Target: DUF3343 domain-containing protein from Veillonella.

Target sequence: MDTLIMFTSYYFATKAETLFKEKGLVMKLIPTPPQLHHACGLCILLKRVDLGRALGYMRDNGISHSGVYSYGGSAKDCVKLSADELFGESLRG

Starting nanobody (VHH), numbered sequentially along the chain: QVQLVESGGGVVQPGRSLRLSCAASGFTLRIFRMGWYRQAPGKQRELVASIFVIGGATNYADSVKGRFTISRDNSKNTMYLQMNSLKPEDTAVYYCATETMSEDLSKPEKHWGQGTQVTVSS

Structure prediction before any mutation:
């Protein structure tokens, strides 16, 4: 698992976890890595290949996030992701 | 600005097949999900099939499972709907839709094509 979804509130984080379990999405609800300094201490860790489904499910159910990050194999290697890095290949060429 | 061009609609007899195409174009387009919707006269627009750009997972309405197949061309922003074993109840205007995301992943937007008519009648 190499992708973190951050939330603005505990309720959104737990609502997303419940939704993802219902949809059969493999993920973990984990403590927010210390270097990310957020008011909400919970985030969701999942595989990059599942991020499209995760974002789609959240959109369909009114669940917002406060950022998406790469998780570089250690808690110290979190990099904020952009839409261009994830989806931009298709229309930039 | 996203531009969506549908093609492949027409009039066919029950049991026949059609293949719909949707080509998406535009600058700075960040598509994360593409899909086909349909709307029959007097009815609400309904999801027929969708596909996620990352991972390629698909979703189908129960009424079309096993008959319709959504696919996406990896080298182009084009998706297809192969519609086999067509029935009169499949008669509708079919709309291509794409969902894009802002650079910071915070503002999802949905974009619609103009629609293509599919009519299944004997």
């Amino acid at each position: 698992m190499d992708t973190l979804i951050m939330f603005t509130s505990y309720y959104f984080a737990t609502k997303a976890e419940t939704l993802f379990k219902e949809k059969g999405l493999v993920m973990k609800l984990i403590p927010t890595p210390p270097q990310l300094h957020h008011a909400c201490g919970l985030c969701i860790l999942l595989k990059r290949v599942d991020l499209g489904r995760a974002l789609g499910y959240m959109r369909d159910n009114g669940i917002s996030h406060s950022g998406v990050y790469s998780y570089g194999g250690s808690a110290k290697d979190c990099v904020k992701l952009s839409a261009d890095e994830l989806f931009g290949e298709s229309l930039r060429g | 600005q996203v531009q969506l061009v549908e093609s492949g609609g027409g009039v066919v007899q029950p049991g026949r097949s059609l293949r719909l195409s949707c080509a998406a174009s535009g600058f700075t387009l960040r598509i994360f999900r593409m899909g086909w919707y349909r709307q029959a006269p007097g009815k609400q627009r309904e999801l027929v099939a969708s596909i996620f750009v990352i991972g390629g997972a698909t979703n189908y309405a129960d009424s079309v499972k096993g008959r319709f197949t959504i696919s996406r061309d990896n080298s182009k922003n084009t998706m297809y709907l192969q519609m086999n074993s067509l029935k009169p109840e499949d008669t509708a205007v079919y709309y291509c839709a794409t969902e894009t995301m802002s650079e910071d992943l915070s503002k999802p937007e949905k974009h619609w094509g103009q629609g293509t008519q599919v009519t299944v009648s004997s």

All structures and binding outcomes here are predictions, with no affinity measurements behind them.

## Candidate 1: F52Y+P108T

In CDR2, Phe52 lies against target Gly52, Arg53 and Gly56; in CDR3, Pro108 meets target Arg59. Predicted affinity increases over the start, and both edits carry forward. Thr108 keeps its partner, while Tyr52 loses target Gly56. The pose shifts, bringing binder Phe32 onto target Gly52 and Leu55 but breaking binder Arg33's salt bridge to target Asp60. Repacking may explain the gain, though neither edit is isolated.

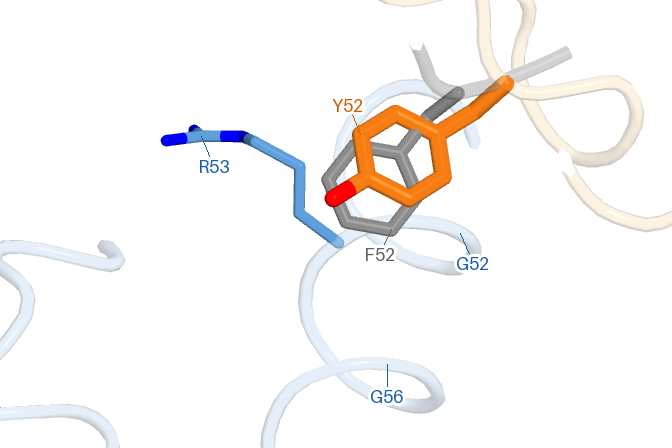
F52Y beside target Gly52, Arg53 and Gly56, with the old side chain gray, the new orange and target residues blue. Only one of the repeated predictions is pictured each time, with dashes for its possible hydrogen bonds; the text follows the consensus of the predictions, so the two can differ.

## Candidate 2: A57M

Ala57 in CDR2 grazes target Val49 and Arg53. The edit is expected to enhance affinity and is kept. Methionine packs against target Arg53, and another pose shift restores the salt bridge to target Asp60 and binder Tyr52's contact with target Gly56. The benefit may come from this repositioning more than from methionine's own contact.

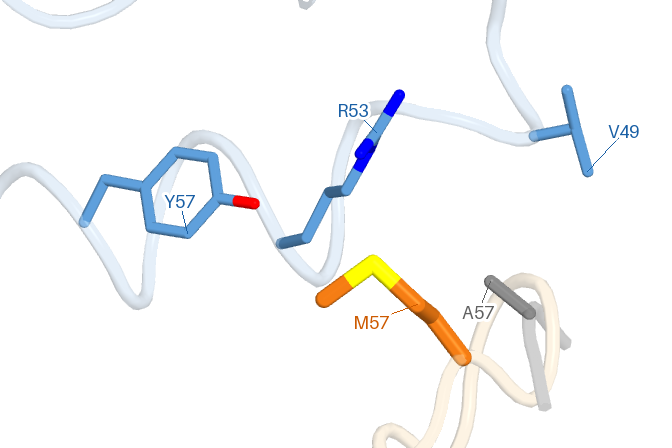
A57M with target Val49, Arg53 and Tyr57.

## Candidate 3: R30I+M101R

Arg30 in CDR1 touches target Ala83 and forms a salt bridge with Asp84; Met101 in CDR3 contacts target Ala83 and Phe87. Predicted affinity decreases sharply, so candidate 2 stands. No reliable pose emerges. Losing the charge pair and placing a charge against a nonpolar patch are both plausible causes.

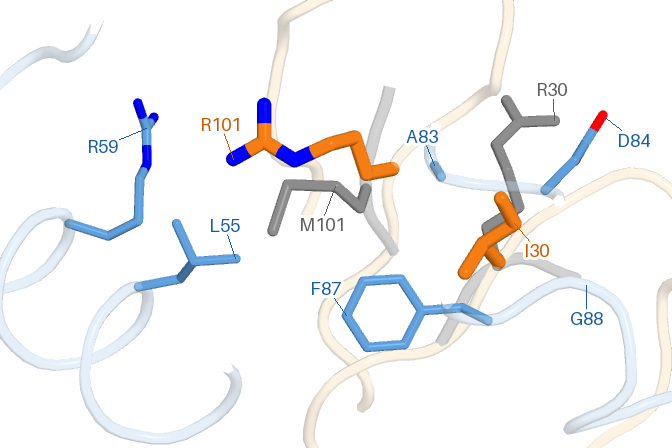
R30I+M101R overlaid on the earlier pose, near target Arg59, Ala83, Asp84 and Phe87.

## Candidate 4: L29K+S106G

Leu29 in CDR1 rests on target Leu91, and Ser106 in CDR3 brushes target His65. Predicted affinity is essentially unchanged, and neither edit is kept. Lys29 finds no stable partner, while Gly106 stays marginally in contact, suggesting that neither original side chain contributes much here.

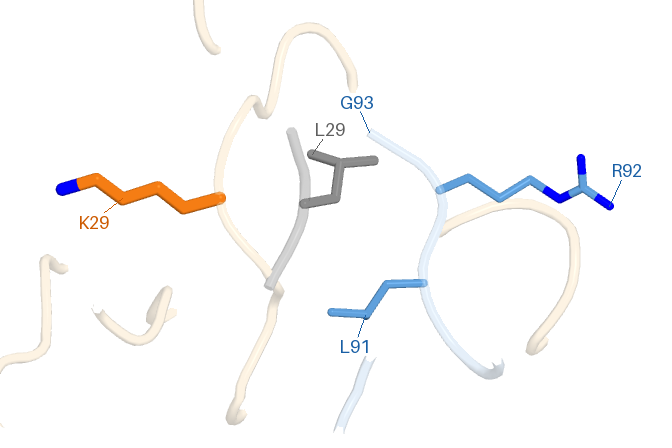
L29K with target Leu91, Arg92 and Gly93.

## Candidate 5: I31Y+Y52F

Ile31 in CDR1 just reaches target Phe87, while binder Tyr52 covers target Gly52, Arg53 and Gly56. This candidate is predicted to bind far more weakly and is dropped. Its placement is uncertain. Because the start accommodates Phe52, the bulky ring at binder position 31 is the likelier cause, although that is not tested separately.

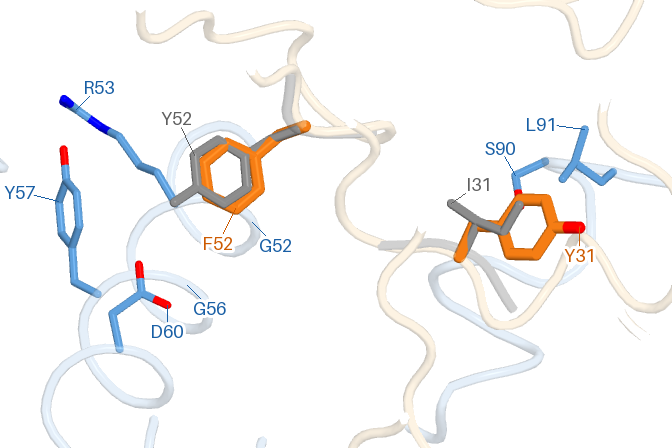
I31Y+Y52F overlaid on the earlier pose, near target Gly52, Arg53, Gly56, Ser90 and Leu91.

## Candidate 6: F32P+S106D

Phe32 in CDR1 contacts target Gly56 and Phe87; binder Ser106 skims target His65. The pair is far inferior by the score and is discarded. There is no dependable pose to inspect, but proline removes an aromatic ring spanning two target helices and may distort CDR1. Aspartate's share is unknown.

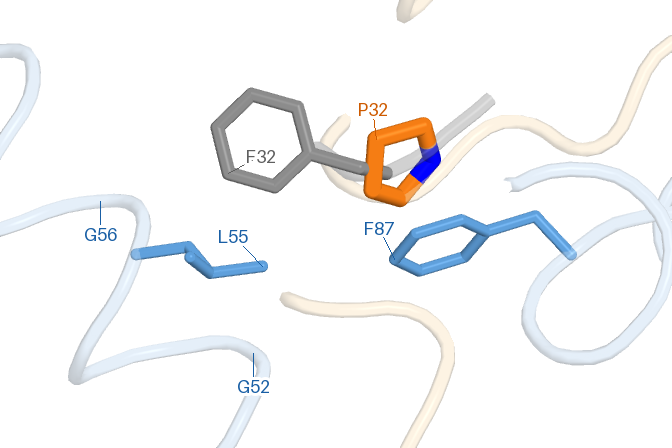
F32P overlaid on the earlier pose, near target Gly52, Leu55, Gly56 and Phe87.

## Candidate 7: R30L+I54F

Binder Arg30 pairs with target Asp84, and Ile54 in CDR2 nestles among target Val49, Leu86 and Phe87. These edits are expected to reduce affinity greatly, leaving candidate 2 in place. The binding geometry is unresolved. Leucine cannot form the salt bridge, and phenylalanine may fit poorly in isoleucine's space.

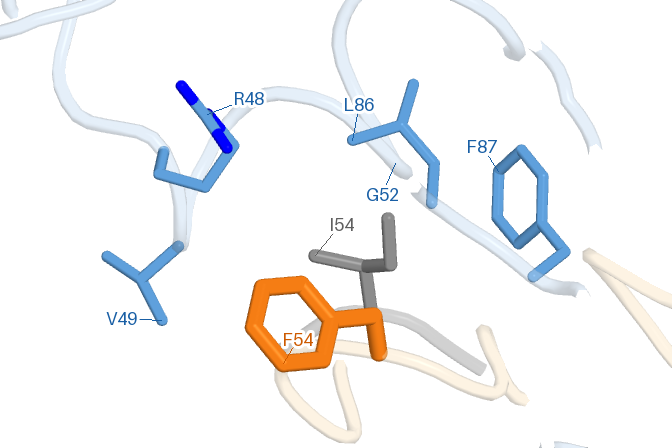
I54F overlaid on the earlier pose, near target Val49, Leu86 and Phe87.

## Candidate 8: S102G

Ser102 in CDR3 makes only glancing contact with target Ala83. The candidate is predicted to bind more tightly and becomes the best design so far. Glycine is equally peripheral, but binder Ile54 gains target Gly52, while binder Glu103 loses its hydrogen bonds to target Ser82 and Ala83. These contacts do not readily explain the gain; glycine may let the loop relax.

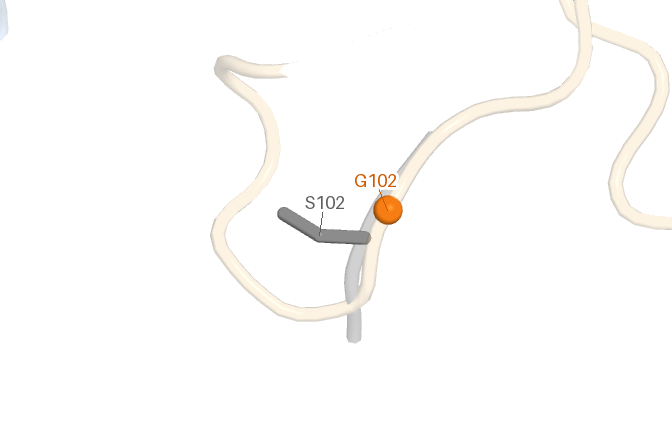
S102G, with no target residue close enough to draw.

## Candidate 9: R30P

Binder Arg30 lies along target Ala83, Asp84 and Phe87, pairing with the aspartate's charge. Predicted affinity falls steeply, and arginine stays. No trustworthy pose remains. This single edit shows that the position is sensitive, though lost contacts and proline's backbone constraint could each be responsible.

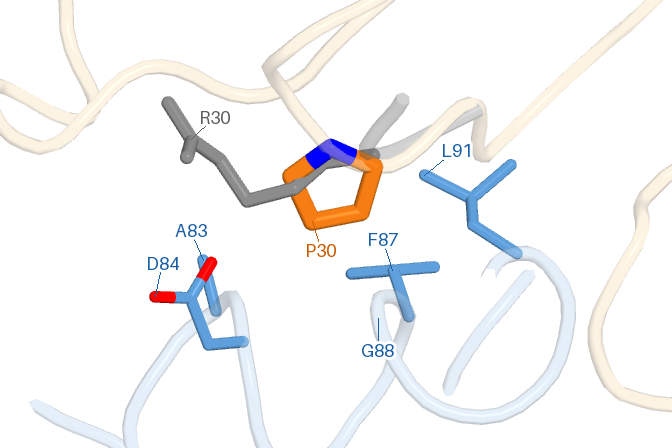
R30P overlaid on the earlier pose, near target Ala83, Asp84 and Phe87.

## Candidate 10: I54S+G55Y

Binder Ile54 sits against target Gly52, Leu86 and Phe87, and its neighbor Gly55 grazes target Val49. Much weaker binding is predicted, so candidate 8 stands. The complex cannot be modelled with confidence. Serine probably gives up hydrophobic packing, while tyrosine may crowd or strain CDR2.

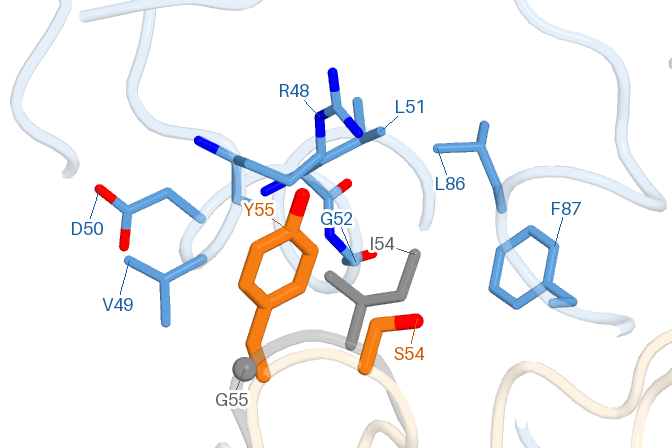
I54S+G55Y overlaid on the earlier pose, near target Val49, Gly52, Leu86 and Phe87.

## Candidate 11: I31V+S106E

Binder Ile31 lightly touches target Phe87, and binder Ser106 now hydrogen-bonds to target His65. The pair is superior by the score and carries forward. Val31 remains peripheral, whereas Glu106 packs against target Ser64 and hydrogen-bonds to both it and the His65 backbone. Binder Thr108 also gains a hydrogen bond to target Arg59. Glutamate's longer reach probably suits the polar target loop.

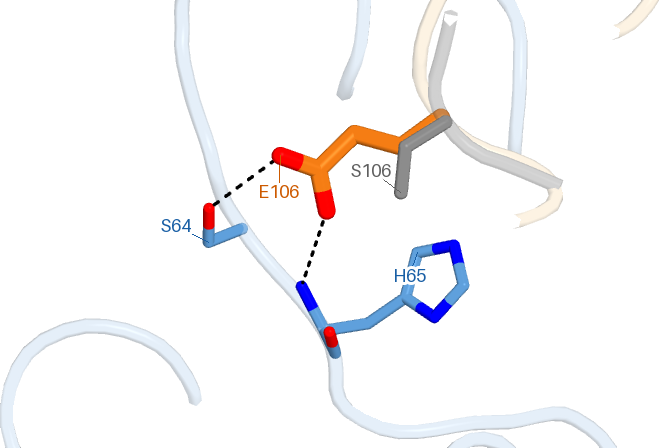
S106E with target Ser64 and His65.

## Candidate 12: V31I+M57A

Binder Val31 brushes target Phe87, and binder Met57 leans on target Arg53; both revert to their starting residues. Predicted affinity increases, making this the best design so far. Ile31 and Ala57 keep those contacts and some packing is lost elsewhere, so the gain is unexplained. Methionine's earlier advantage may depend on context. This design differs from candidate 8 only by S106E, which isolates that edit as favorable.

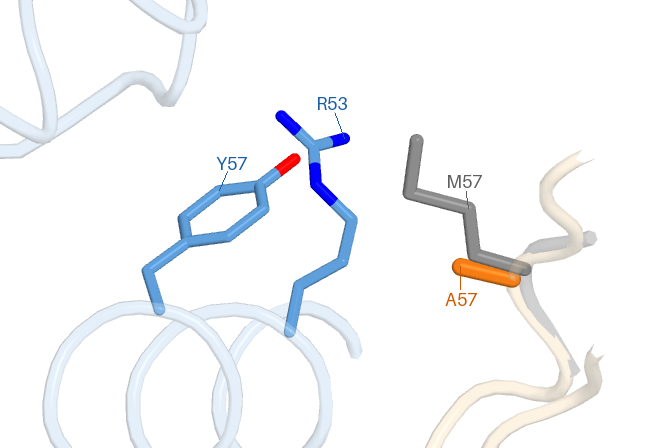
M57A with target Arg53 and Tyr57.

## Candidate 13: F32R+A57W

Binder Phe32 fits among target Gly52, Leu55, Gly56 and Phe87, while binder Ala57 meets target Arg53. A large loss of affinity is expected, and neither edit is retained. With no credible pose, the cause is uncertain: arginine may bury a charge in a nonpolar site, and tryptophan may be too bulky.

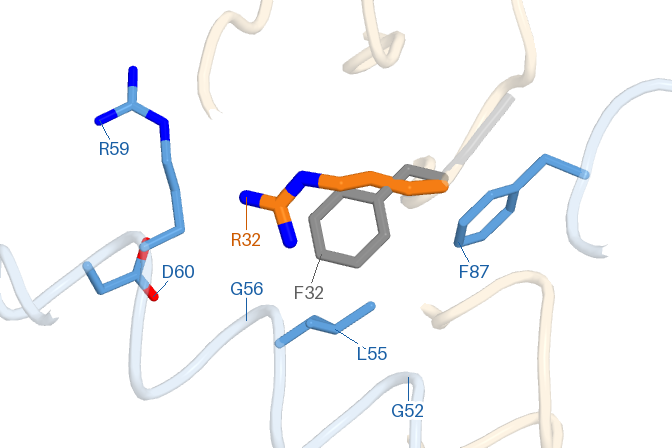
F32R overlaid on the earlier pose, near target Gly52, Leu55, Gly56 and Phe87.

## Candidate 14: R33N

Arg33 in CDR1 forms a salt bridge with target Asp60. This edit alone greatly reduces predicted affinity and is rejected. The nanobody has no well-defined placement. Shorter, neutral asparagine cannot supply the charge pair, which probably matters here even though candidate 1 manages without it.

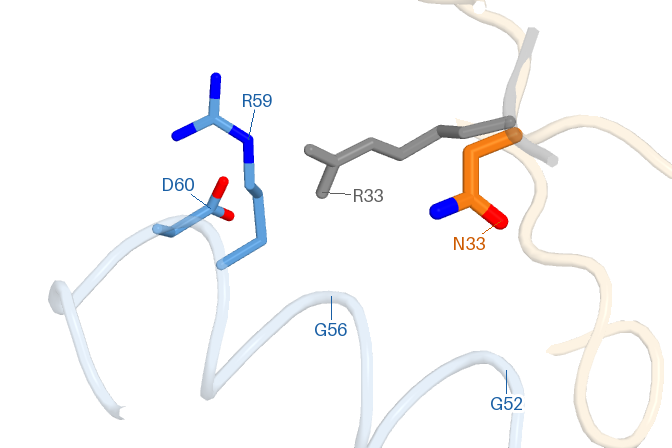
R33N overlaid on the earlier pose, near target Gly56, Arg59 and Asp60.

## Candidate 15: R30H+G102V

Binder Arg30 contacts target Ala83, Asp84 and Phe87; binder Gly102 skims target Ala83. The candidate is predicted to bind more weakly and is set aside. His30 preserves the packing but trades the salt bridge to target Asp84 for a hydrogen bond, and Val102 has no lasting contact. The lost charge pair, a stiffer CDR3 or both could be responsible.

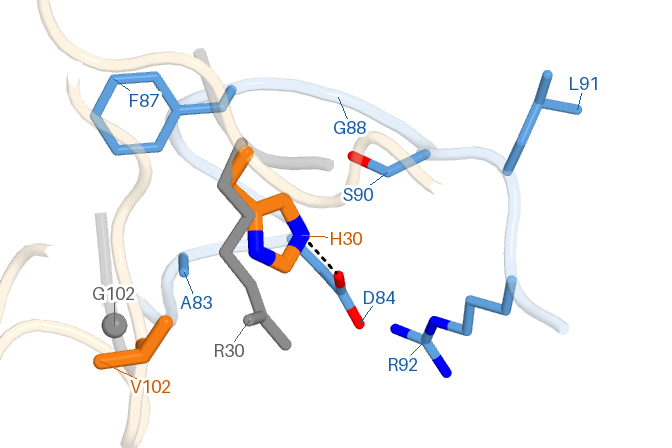
R30H+G102V with target Ala83, Asp84 and Phe87.

## Candidate 16: L29S+G102A

Binder Leu29 now lacks a consistent partner, and binder Gly102 just reaches target Ala83. The pair is inferior by the score, so candidate 12 stands. Ser29 grazes target Leu91, Ala102 remains marginal, and binder Met101 gains target Leu55. The contacts offer no clear cause, though a backbone preference for Gly102 would fit.

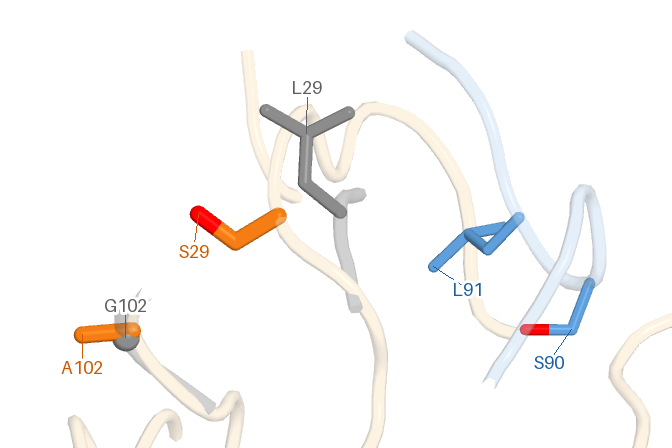
L29S+G102A with target Ser90 and Leu91.

## Candidate 17: I31M

Binder Ile31 makes faint contact with target Phe87. Predicted affinity holds about level, and the edit is not adopted. Methionine touches the same residue just as lightly, suggesting that a flexible nonpolar chain is tolerated but adds little.

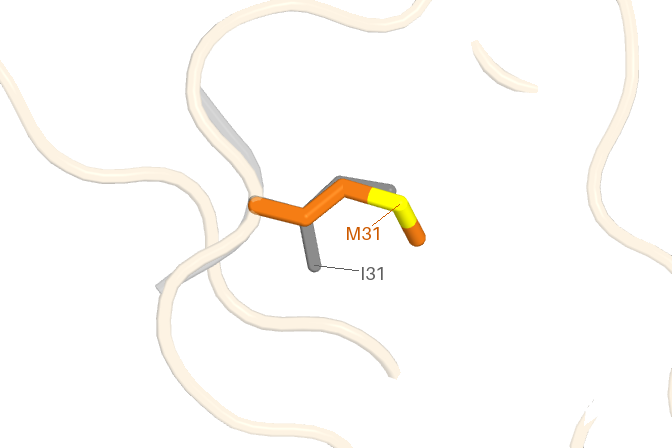
I31M, with no target residue close enough to draw.

## Overall best design

Candidate 12, carrying F52Y+S102G+S106E+P108T, is the overall best. It has a confidently modelled interface and is predicted to bind far more tightly than the start.

Final sequence: QVQLVESGGGVVQPGRSLRLSCAASGFTLRIFRMGWYRQAPGKQRELVASIYVIGGATNYADSVKGRFTISRDNSKNTMYLQMNSLKPEDTAVYYCATETMGEDLEKTEKHWGQGTQVTVSS

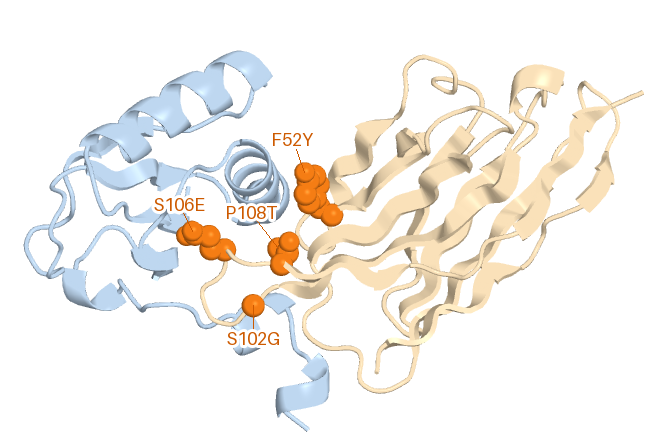
The whole final complex, with the target pale blue, the binder pale orange and side chains that differ from the start as orange spheres.

## What this target wants

The predictions favor nonpolar packing around target Phe87 and the neighboring helix bearing Gly52, Leu55 and Gly56. The binder supplies aromatic Phe32 and Tyr52 and aliphatic Ile54, Met101 and Leu105. Support for these comes from contacts and paired edits, and Leu105 is never varied.

Around this core, they favor binder Arg30 and Arg33 opposite target Asp84 and Asp60, respectively. In CDR3, they favor flexible Gly102 and a Glu106 that reaches target Ser64 and His65. Binder Thr108 hydrogen-bonds to target Arg59, though its separate value is untested. Binder position 31 accepts isoleucine, valine or methionine, and position 57 accepts alanine or methionine.

The predictions argue against replacing either arginine. Less directly, they disfavor proline in CDR1, new charges in the core, small polar or aromatic substitutes for Ile54, and large rings at binder positions 31, 55 and 57.